The binder covers a stretch of helices and loops on a STAS/SEC14 domain-containing protein from Colwelliaceae, a surface that mixes hydrophobic, polar and charged side chains. All structures and binding effects described here are model predictions, and experiments might show something different.

Target sequence: MKFQMSFGVINLLSDHLAEVIIDEGVVMSLEMCEEYDEFLLNMFDRPFGLLINKLNNYSYTFEAKLHIASLEFLKVMAVVHYNSEAQAQTQSVLDQRRQDNWHLKQFCGLQLGREQALQWLETEMSNIHDQNQSANSLDYG

Starting binder, 78 residues: GLSPGEEAEIREGYLAYIRILLQSPYMGKELRREVSDLYEAVEKAEPTLEQIQRFVTFADRQIKKRKIEIRRRRRRRQ

This is the structural model for those sequences.
Amino acid sequence: MKFQMSFGVINLLSDHLAEVIIDEGVVMSLEMCEEYDEFLLNMFDRPFGLLINKLNNYSYTFEAKLHIASLEFLKVMAVVHYNSEAQAQTQSVLDQRRQDNWHLKQFCGLQLGREQALQWLETEMSNIHDQNQSANSLDYG
Amino acid sequence: GLSPGEEAEIREGYLAYIRILLQSPYMGKELRREVSDLYEAVEKAEPTLEQIQRFVTFADRQIKKRKIEIRRRRRRRQ
């Protein structure tokens, strides 16, 4: 299910996965990141993953790099790149956020990276679900 | 490694962001004092970039948690 945002589109792939596509030339601002966060917090109240599909070239303000992806239930991210500029923008965010120890993997979109990213996300989300299920089974019964 | 000029630009960016955080209505009194103290320390170039990033990210998460708690309490009162 596809939702229009001020910065692009968020596509709900399942009850635990969303795809994010930001429009060409956007400079993600703090206000756009708040819109982004509010949407995801309304849609997910349990562990979820993101497919960050960089079909377009976009960037972030300094404060947006600090604000993005700081959500309690966001557990895993896959980033799909289609060019070196998009990869460099991802690296810029990762360098500034390395203390967060994100569970994030990068994929090359020109080499079936979107399909690989979806498979990886489902596997990682399944592992998180199994860990939660095991913990719940041990907790009072 | 960062050059001294790159580090100075990043510190100025943190100062700008901390000023934005201090305007949040969802920041509690104790956190506001701690973030204000961080602002002054950053102006004096006292903390490392790692220390600044860690605390700023923590403050941002606390603001988000408080905002969500307030919204969920309003919905439960229906």
């Amino acid at each position: 299910m596809k939702f229009q945002m001020s910065f692009g589109v968020i596509n709900l792939l399942s009850d635990h996965l969303a795809e994010v596509i930001i429009d060409e030339g956007v400079v993600m601002s703090l206000e756009m990141c708040e819109e982004y966060d509010e949407f995801l917090l309304n849609m997910f109240d349990r562990p979820f993953g993101l497919l960050i599909n960089k079909l377009n070239n976009y960037s972030y303000t300094f404060e947006a790099k600090l604000h993005i992806a700081s959500l309690e239930f966001l557990k895993v991210m896959a980033v799909v790149h289609y060019n070196s500029e998009a990869q460099a923008q991802t690296q810029s965010v990762l360098d500034q956020r390395r203390q967060d120890n994100w569970h994030l993997k990068q994929f090359c979109g020109l080499q079936l990276g979107r399909e690989q990213a979806l498979q990886w996300l489902e596997t990682e989300m399944s592992n998180i679900h199994d860990q939660n299920q095991s913990a719940n089974s041990l907790d009072y019964g | 490694g960062l050059s001294p000029g790159e580090e100075a630009e990043i510190r100025e960016g943190y100062l700008a962001y901390i000023r934005i955080l201090l305007q949040s209505p969802y920041m509690g009194k104790e956190l506001r004092r701690e973030v204000s103290d961080l602002y002054e320390a950053v102006e004096k170039a006292e903390p490392t970039l790692e220390q600044i990033q860690r605390f700023v990210t923590f403050a941002d998460r606390q603001i988000k948690k408080r905002k969500i708690e307030i919204r969920r309490r309003r919905r439960r009162r229906q």

The model cannot place the starting binder on the target with confidence. Each step alters the best design so far, initially this one, and is compared with it.

## Step 1: position 10

The change is isoleucine 10 to phenylalanine, in the binder's first helix, where the old residue has no dependable contacts. Per the model, binding moves neither up nor down. The new ring rests against the target's Phe62 and Gln96, but the added bulk seems to bring little, and isoleucine stays.

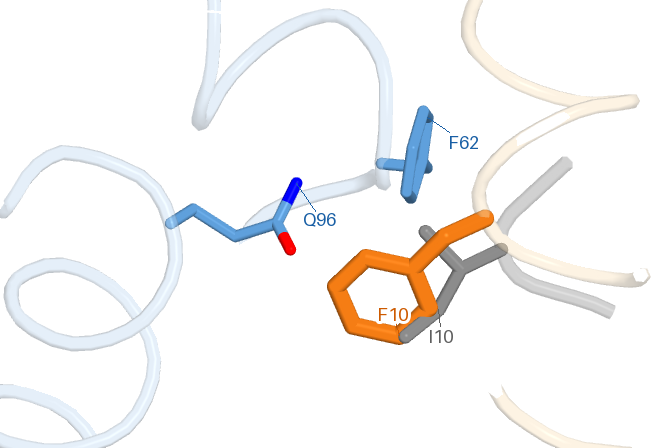
Isoleucine 10 to phenylalanine beside target Phe62 and Gln96, with the old side chain gray, the new one orange and target residues blue. The close-ups each come from a single predicted structure, whose polar contacts are dashed; the description keeps to bonds found in a majority of the models.

## Step 2: position 65

In the third helix, lysine 65 to arginine replaces a residue whose partners are likewise uncertain. This pushes predicted binding essentially nowhere. Arginine forms a salt bridge with the target's Glu72, but lysine offers the same charge, which may explain the tie. Lysine remains.

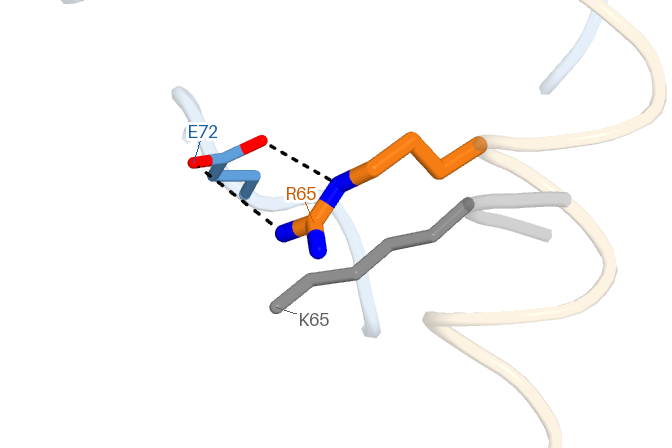
Lysine 65 to arginine, with target Glu72.

## Step 3: positions 14, 61 and 68

This step combines tyrosine 14 to aspartate in the first helix with arginine 61 to glutamine and isoleucine 68 to valine in the third. None of the old residues has established contacts. Introducing the set is expected to lower binding, so it is dropped. The placement stays uncertain, and no single change can be blamed.

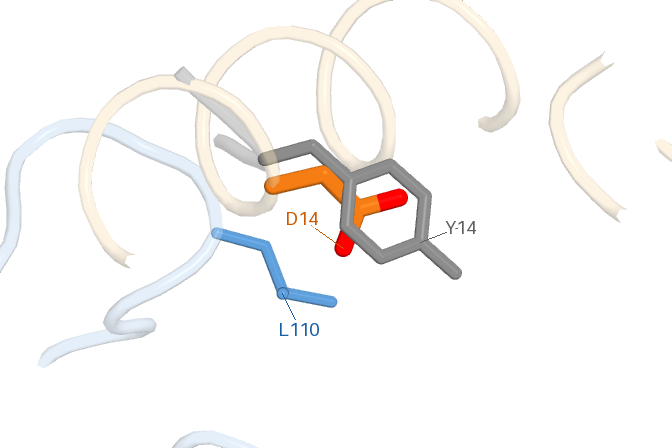
Tyrosine 14 to aspartate, with the old binder laid onto the new pose and target Leu110 drawn.

## Step 4: position 50

Glutamate 50 to leucine puts a hydrophobic side chain on the third helix, replacing an acid with no known partner. Following this change, the binder is predicted to hold the target less tightly. There is no reliable structure to say why, and glutamate stays.

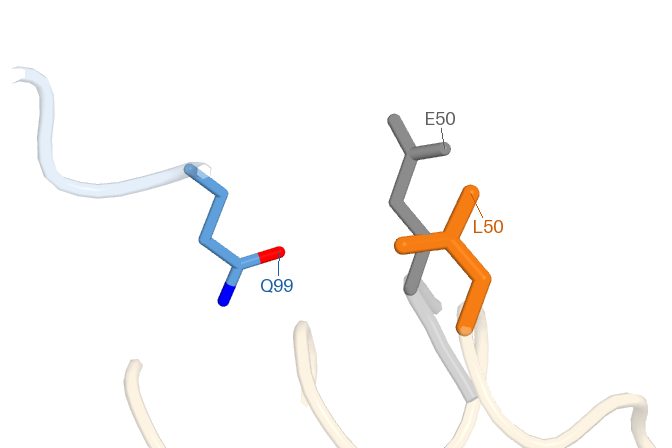
Glutamate 50 to leucine, with target Gln99.

## Step 5: position 64

Lysine 64 to asparagine shortens and neutralizes a third-helix residue whose contacts are unresolved. Modelled binding moves downward relative to the best design so far. The variant is also too uncertainly placed to supply a reason, and it is set aside.

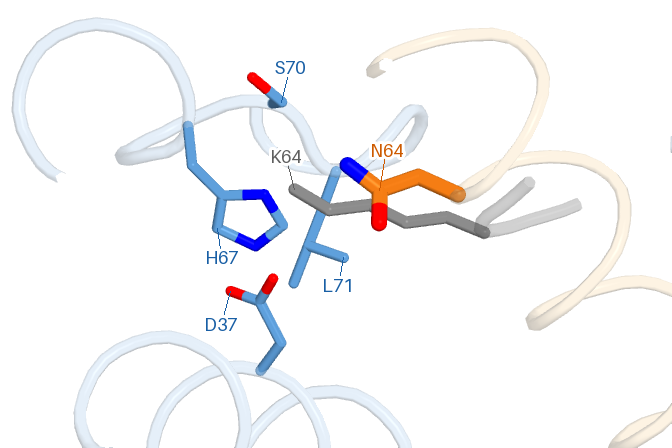
Lysine 64 to asparagine, with target Asp37, His67, Ser70 and Leu71.

## Step 6: position 60

Aspartate 60 to asparagine swaps an acid for an amide of similar size in the third helix. The aspartate has no trustworthy contacts. The swap pushes predicted binding sharply upward, and this becomes the best design so far.

The binder now sits in a defined position, with its Asn60 hydrogen-bonding to the target's Ser70 and to the backbone of target His67. Asparagine can donate a hydrogen bond to a backbone carbonyl, which a charged aspartate cannot. That ability, and not having to shield a charge from water, probably accounts for the gain.

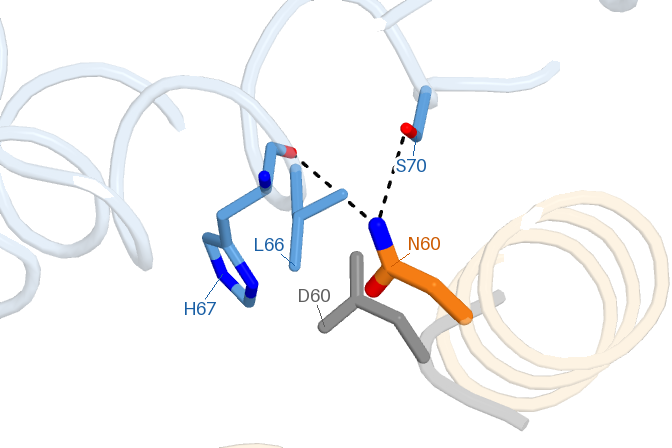
Aspartate 60 to asparagine, with target Leu66, His67 and Ser70.

## Step 7: position 65

Lysine 65 to asparagine alters a third-helix residue that now lies against the target's Glu72. Introducing it is expected to lower binding, and lysine is retained.

Asparagine still touches Glu72, but the binder's Asn60 loses its bond to the target's His67 backbone, and the binder's Arg61 loses a salt bridge to target Asp100. Fresh contacts from binder Gln53 to target Gln99 and binder Thr57 to target Asp100 apparently do not compensate. Since arginine was tolerated earlier, a long, positive side chain may suit this spot.

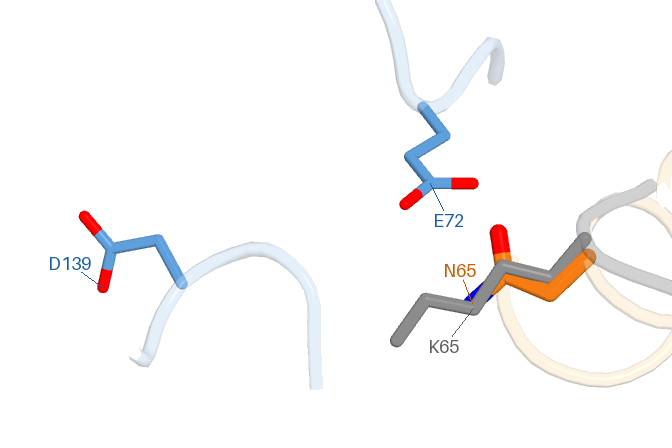
Lysine 65 to asparagine, with target Glu72 and Asp139.

## Step 8: position 67

The change is lysine 67 to phenylalanine, in the third helix. The lysine forms a salt bridge with the target's Glu38 and leans on its Leu41. With phenylalanine, the binder is predicted to bind far less tightly, so lysine stays. The model can no longer settle on a placement, plausibly because a rigid, uncharged ring cannot both reach along the leucine and complement the acid.

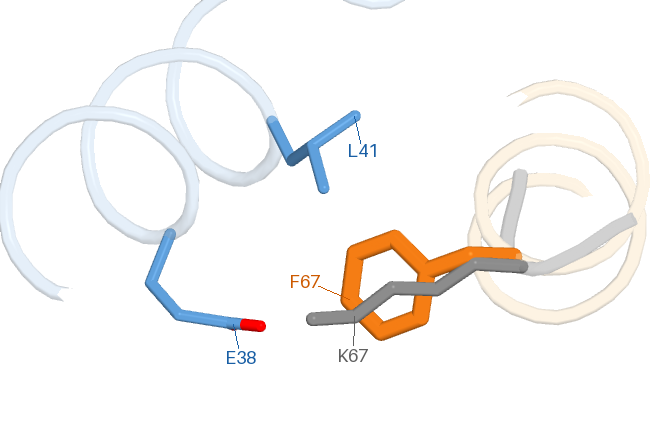
Lysine 67 to phenylalanine, with the variant laid onto the earlier design's pose and target Glu38 and Leu41 drawn.

## Step 9: positions 20, 60 and 61

Isoleucine 20 to valine, in the first helix, comes with asparagine 60 to glutamine and arginine 61 to proline. The isoleucine touches target Leu30, the asparagine bonds to target Ser70 and the His67 backbone, and the arginine rests on Ser70 while pairing with target Asp100.

Per the model, binding moves steeply downward, and all three are discarded. The docking becomes unreliable. Proline tends to disrupt a helix and is a natural suspect, but this step cannot separate the changes.

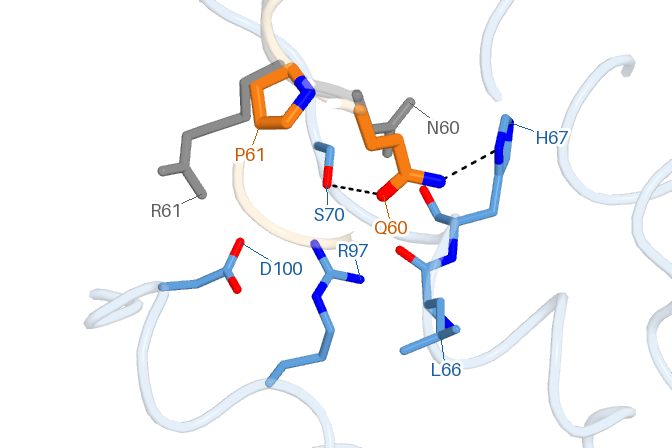
Asparagine 60 to glutamine and arginine 61 to proline, with target Leu66, His67, Ser70, Arg97 and Asp100.

## Step 10: position 61

Arginine 61 to asparagine alters only the residue that rests on target Ser70 and pairs with target Asp100. It pushes computed binding far downward, and arginine is kept. Again no dependable complex emerges. Asparagine lacks both the reach and the charge for that salt bridge, which suggests that losing arginine could also account for much of the previous result.

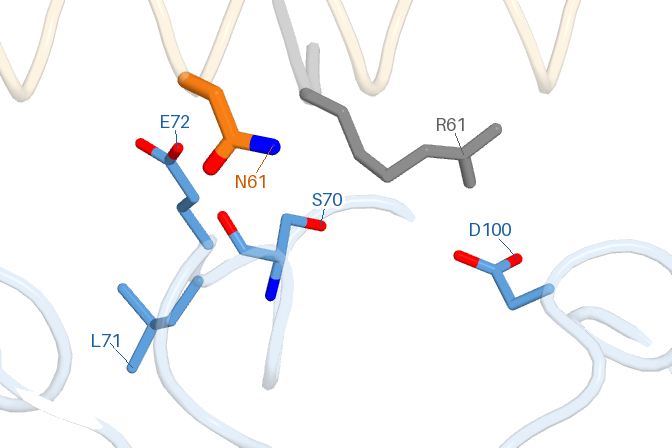
Arginine 61 to asparagine, with target Ser70, Leu71, Glu72 and Asp100.

## Step 11: position 72

Arginine 72 to glutamate reverses a charge late in the third helix, where the arginine lies on the target's Phe73. Introducing it should, by prediction, leave binding about intact. Glutamate only grazes target Asp45 and Phe73, so this position seems to contribute little. The design keeps arginine.

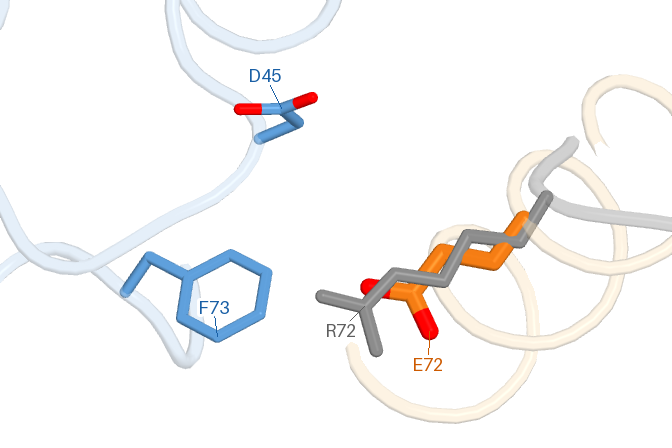
Arginine 72 to glutamate, with target Asp45 and Phe73.

## Step 12: position 57

Threonine 57 to aspartate adds a charge to a third-helix residue that just brushes target Arg97 and Asp100. Afterward, the binder is predicted to bind about as tightly as the best design so far, and threonine stays.

Aspartate hydrogen-bonds to target Ser70 and forms a salt bridge with Arg97, but also sits near the like charge of Asp100. Attraction and repulsion may cancel, although contacts also come and go elsewhere along the first and third helices.

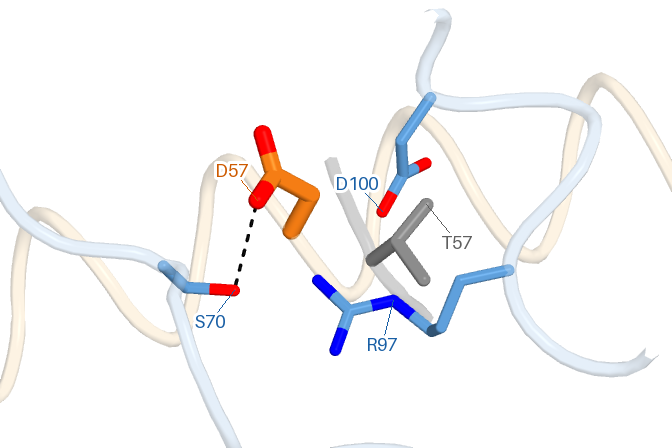
Threonine 57 to aspartate, with target Ser70, Arg97 and Asp100.

## Step 13: position 10

Isoleucine 10 to glutamine makes a first-helix residue polar where it presses on the target's Phe62. Per the model, binding moves upward, and the change is carried forward.

Glutamine keeps the Phe62 contact. Elsewhere, the binder's Glu50 gains a hydrogen bond to target Gln99, while the binder's Gln53 stops packing against target Gln96. The local contacts do not explain the gain, though a small shift of the whole binder might.

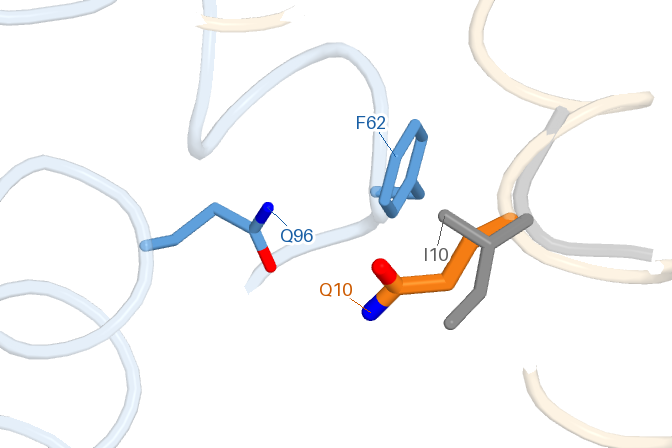
Isoleucine 10 to glutamine, with target Phe62 and Gln96.

## Step 14: position 67

Lysine 67 to histidine replaces the residue that pairs with target Glu38 and lies along target Leu41. This pushes predicted binding strongly downward, so lysine remains. Histidine hardly reaches Glu38, and the binder's Arg61 slips off target Ser70. Like phenylalanine, histidine is a ring with little or no charge, so the position probably needs lysine's flexible length, its charge, or both.

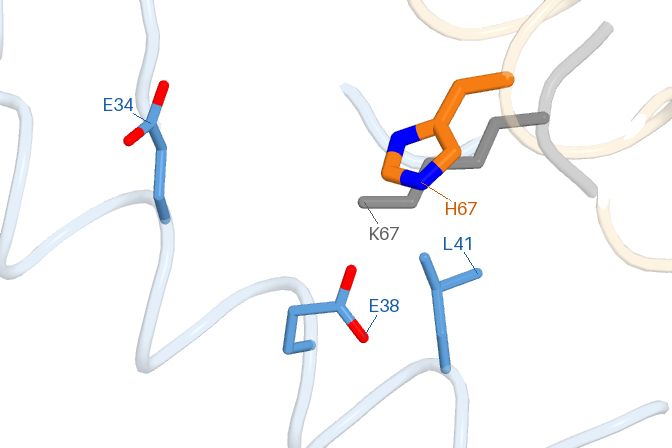
Lysine 67 to histidine, with target Glu34, Glu38 and Leu41.

## Step 15: positions 14, 64 and 71

The changes are tyrosine 14 to phenylalanine, lysine 64 to aspartate and, also in the third helix, arginine 71 to tyrosine. The old tyrosine lies on target Phe62 and Leu66 and hydrogen-bonds to Gln96. The lysine pairs with target Asp37, bonds to the His67 backbone and touches His67, Ser70 and Leu71. The arginine pairs with target Glu38, rests on Leu41 and bonds to Asn42.

Introducing the set is expected to raise binding, and it becomes the best design so far.

The binder's Phe14 keeps the packing on target Phe62 and Leu66. Its Asp64 touches target Leu71 and bonds to the Glu72 backbone, and its Tyr71 covers target Leu41 and Asn42. Binder Tyr17 also gains contact with target Leu30, while binder Asn60 loses its hydrogen bond to target Ser70, among other shifts. Better packing may outweigh the lost salt bridges, but no one change can take the credit.

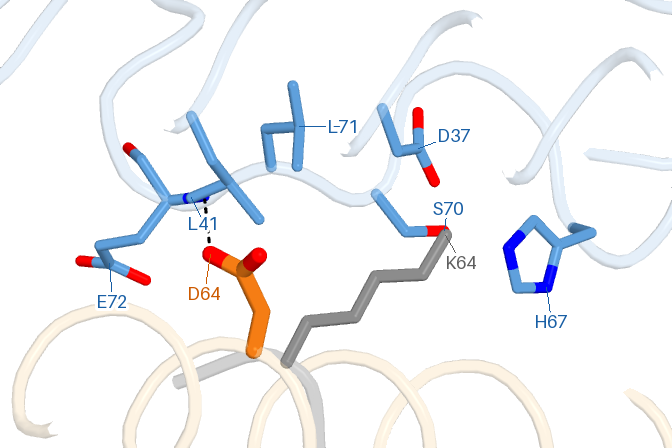
Lysine 64 to aspartate, with target Asp37, Leu41, His67, Ser70, Leu71 and Glu72.

## Step 16: position 68

Isoleucine 68 to threonine alters a third-helix residue nestled against target Glu72 and Phe73. Following it, the binder is predicted to bind less tightly, and isoleucine stays. Threonine still meets Phe73 but loses Glu72, and a smaller, more polar side chain likely covers this loop less well.

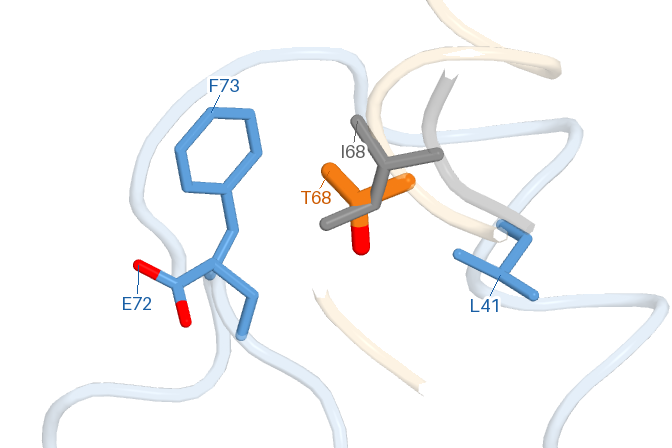
Isoleucine 68 to threonine, with target Leu41, Glu72 and Phe73.

## Step 17: position 50

Glutamate 50 to aspartate shortens a residue that touches target Gln99 and shares a backbone hydrogen bond with it. Modelled binding moves neither up nor down to any real extent. Aspartate keeps the Gln99 contact and trades the hydrogen bond for a salt bridge with target Arg98, apparently an even exchange. Glutamate is retained.

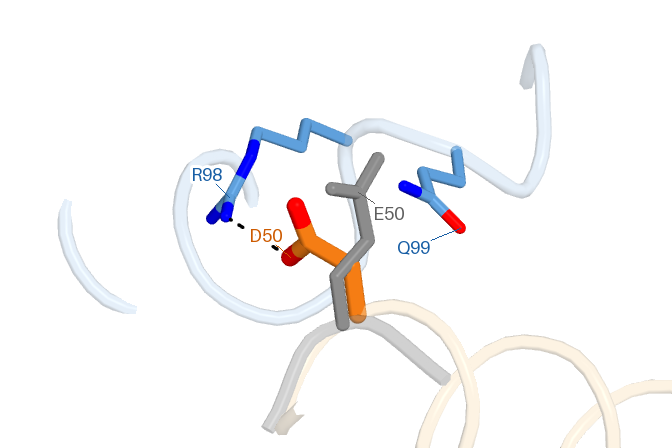
Glutamate 50 to aspartate, with target Arg98 and Gln99.

## Step 18: position 53

Glutamine 53 to tyrosine enlarges a third-helix residue that hydrogen-bonds to target Gln96. The change pushes predicted binding far downward and is dropped. The binder loses its well-defined placement, perhaps because the ring is too bulky for the space and cannot reproduce the amide's bond.

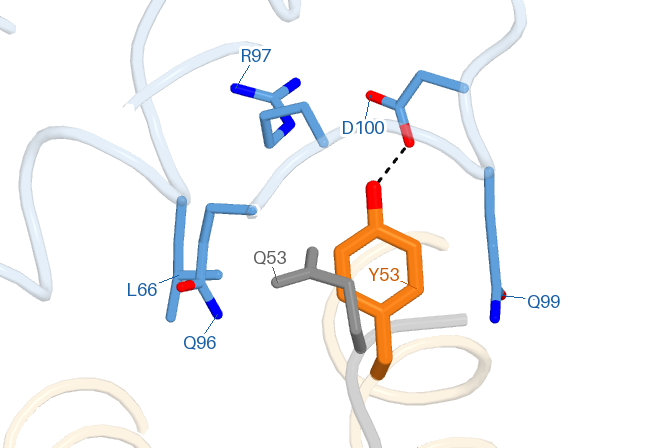
Glutamine 53 to tyrosine, with target Leu66, Gln96, Arg97, Gln99 and Asp100.

## What this target wants

The best design overall is the one from step 15, carrying Gln10, Phe14, Asn60, Asp64 and Tyr71. It is predicted to bind far better than the start, with a confidently modelled interface.

Final binder: GLSPGEEAEQREGFLAYIRILLQSPYMGKELRREVSDLYEAVEKAEPTLEQIQRFVTFANRQIDKRKIEIYRRRRRRQ

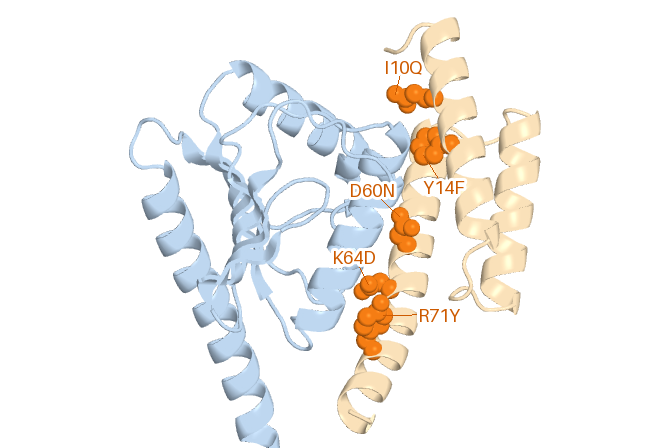
The final complex, with the target pale blue, the binder pale orange and side chains that differ from the start as orange spheres.

The predictions favor a first helix that covers the target's Leu30, Phe62 and Leu66, using the binder's Gln10, Phe14, Tyr17 and Ile20. Glutamine does better than isoleucine at position 10, so more hydrophobicity is not always helpful.

On the third helix, the clearest preference is for a neutral amide at binder position 60, where asparagine bonds to the target backbone, at Leu66 in the final model. The predictions also favor glutamine at 53 facing target Gln96, an acid at 50 beside target Gln99, and a hydrophobic isoleucine at 68 against target Phe73. The binder's Asp64 and Tyr71, near target Leu71 and Leu41 respectively, are supported only as part of a set with Phe14.

Long, positive side chains are favored at binder positions 61, 65 and 67. These were tested before step 15, however, and in the final model Lys67 only rests on target Leu41, while Arg61 and Lys65 are not among the interface contacts. Positions 57 and 72 each tolerate an acid.

The predictions argue against aspartate at binder position 60, rings at 53 or 67, asparagine at 61 or 65, and threonine at 68. A new salt bridge alone is a poor guide, since those formed at positions 50, 57 and 65 bring no predicted gain.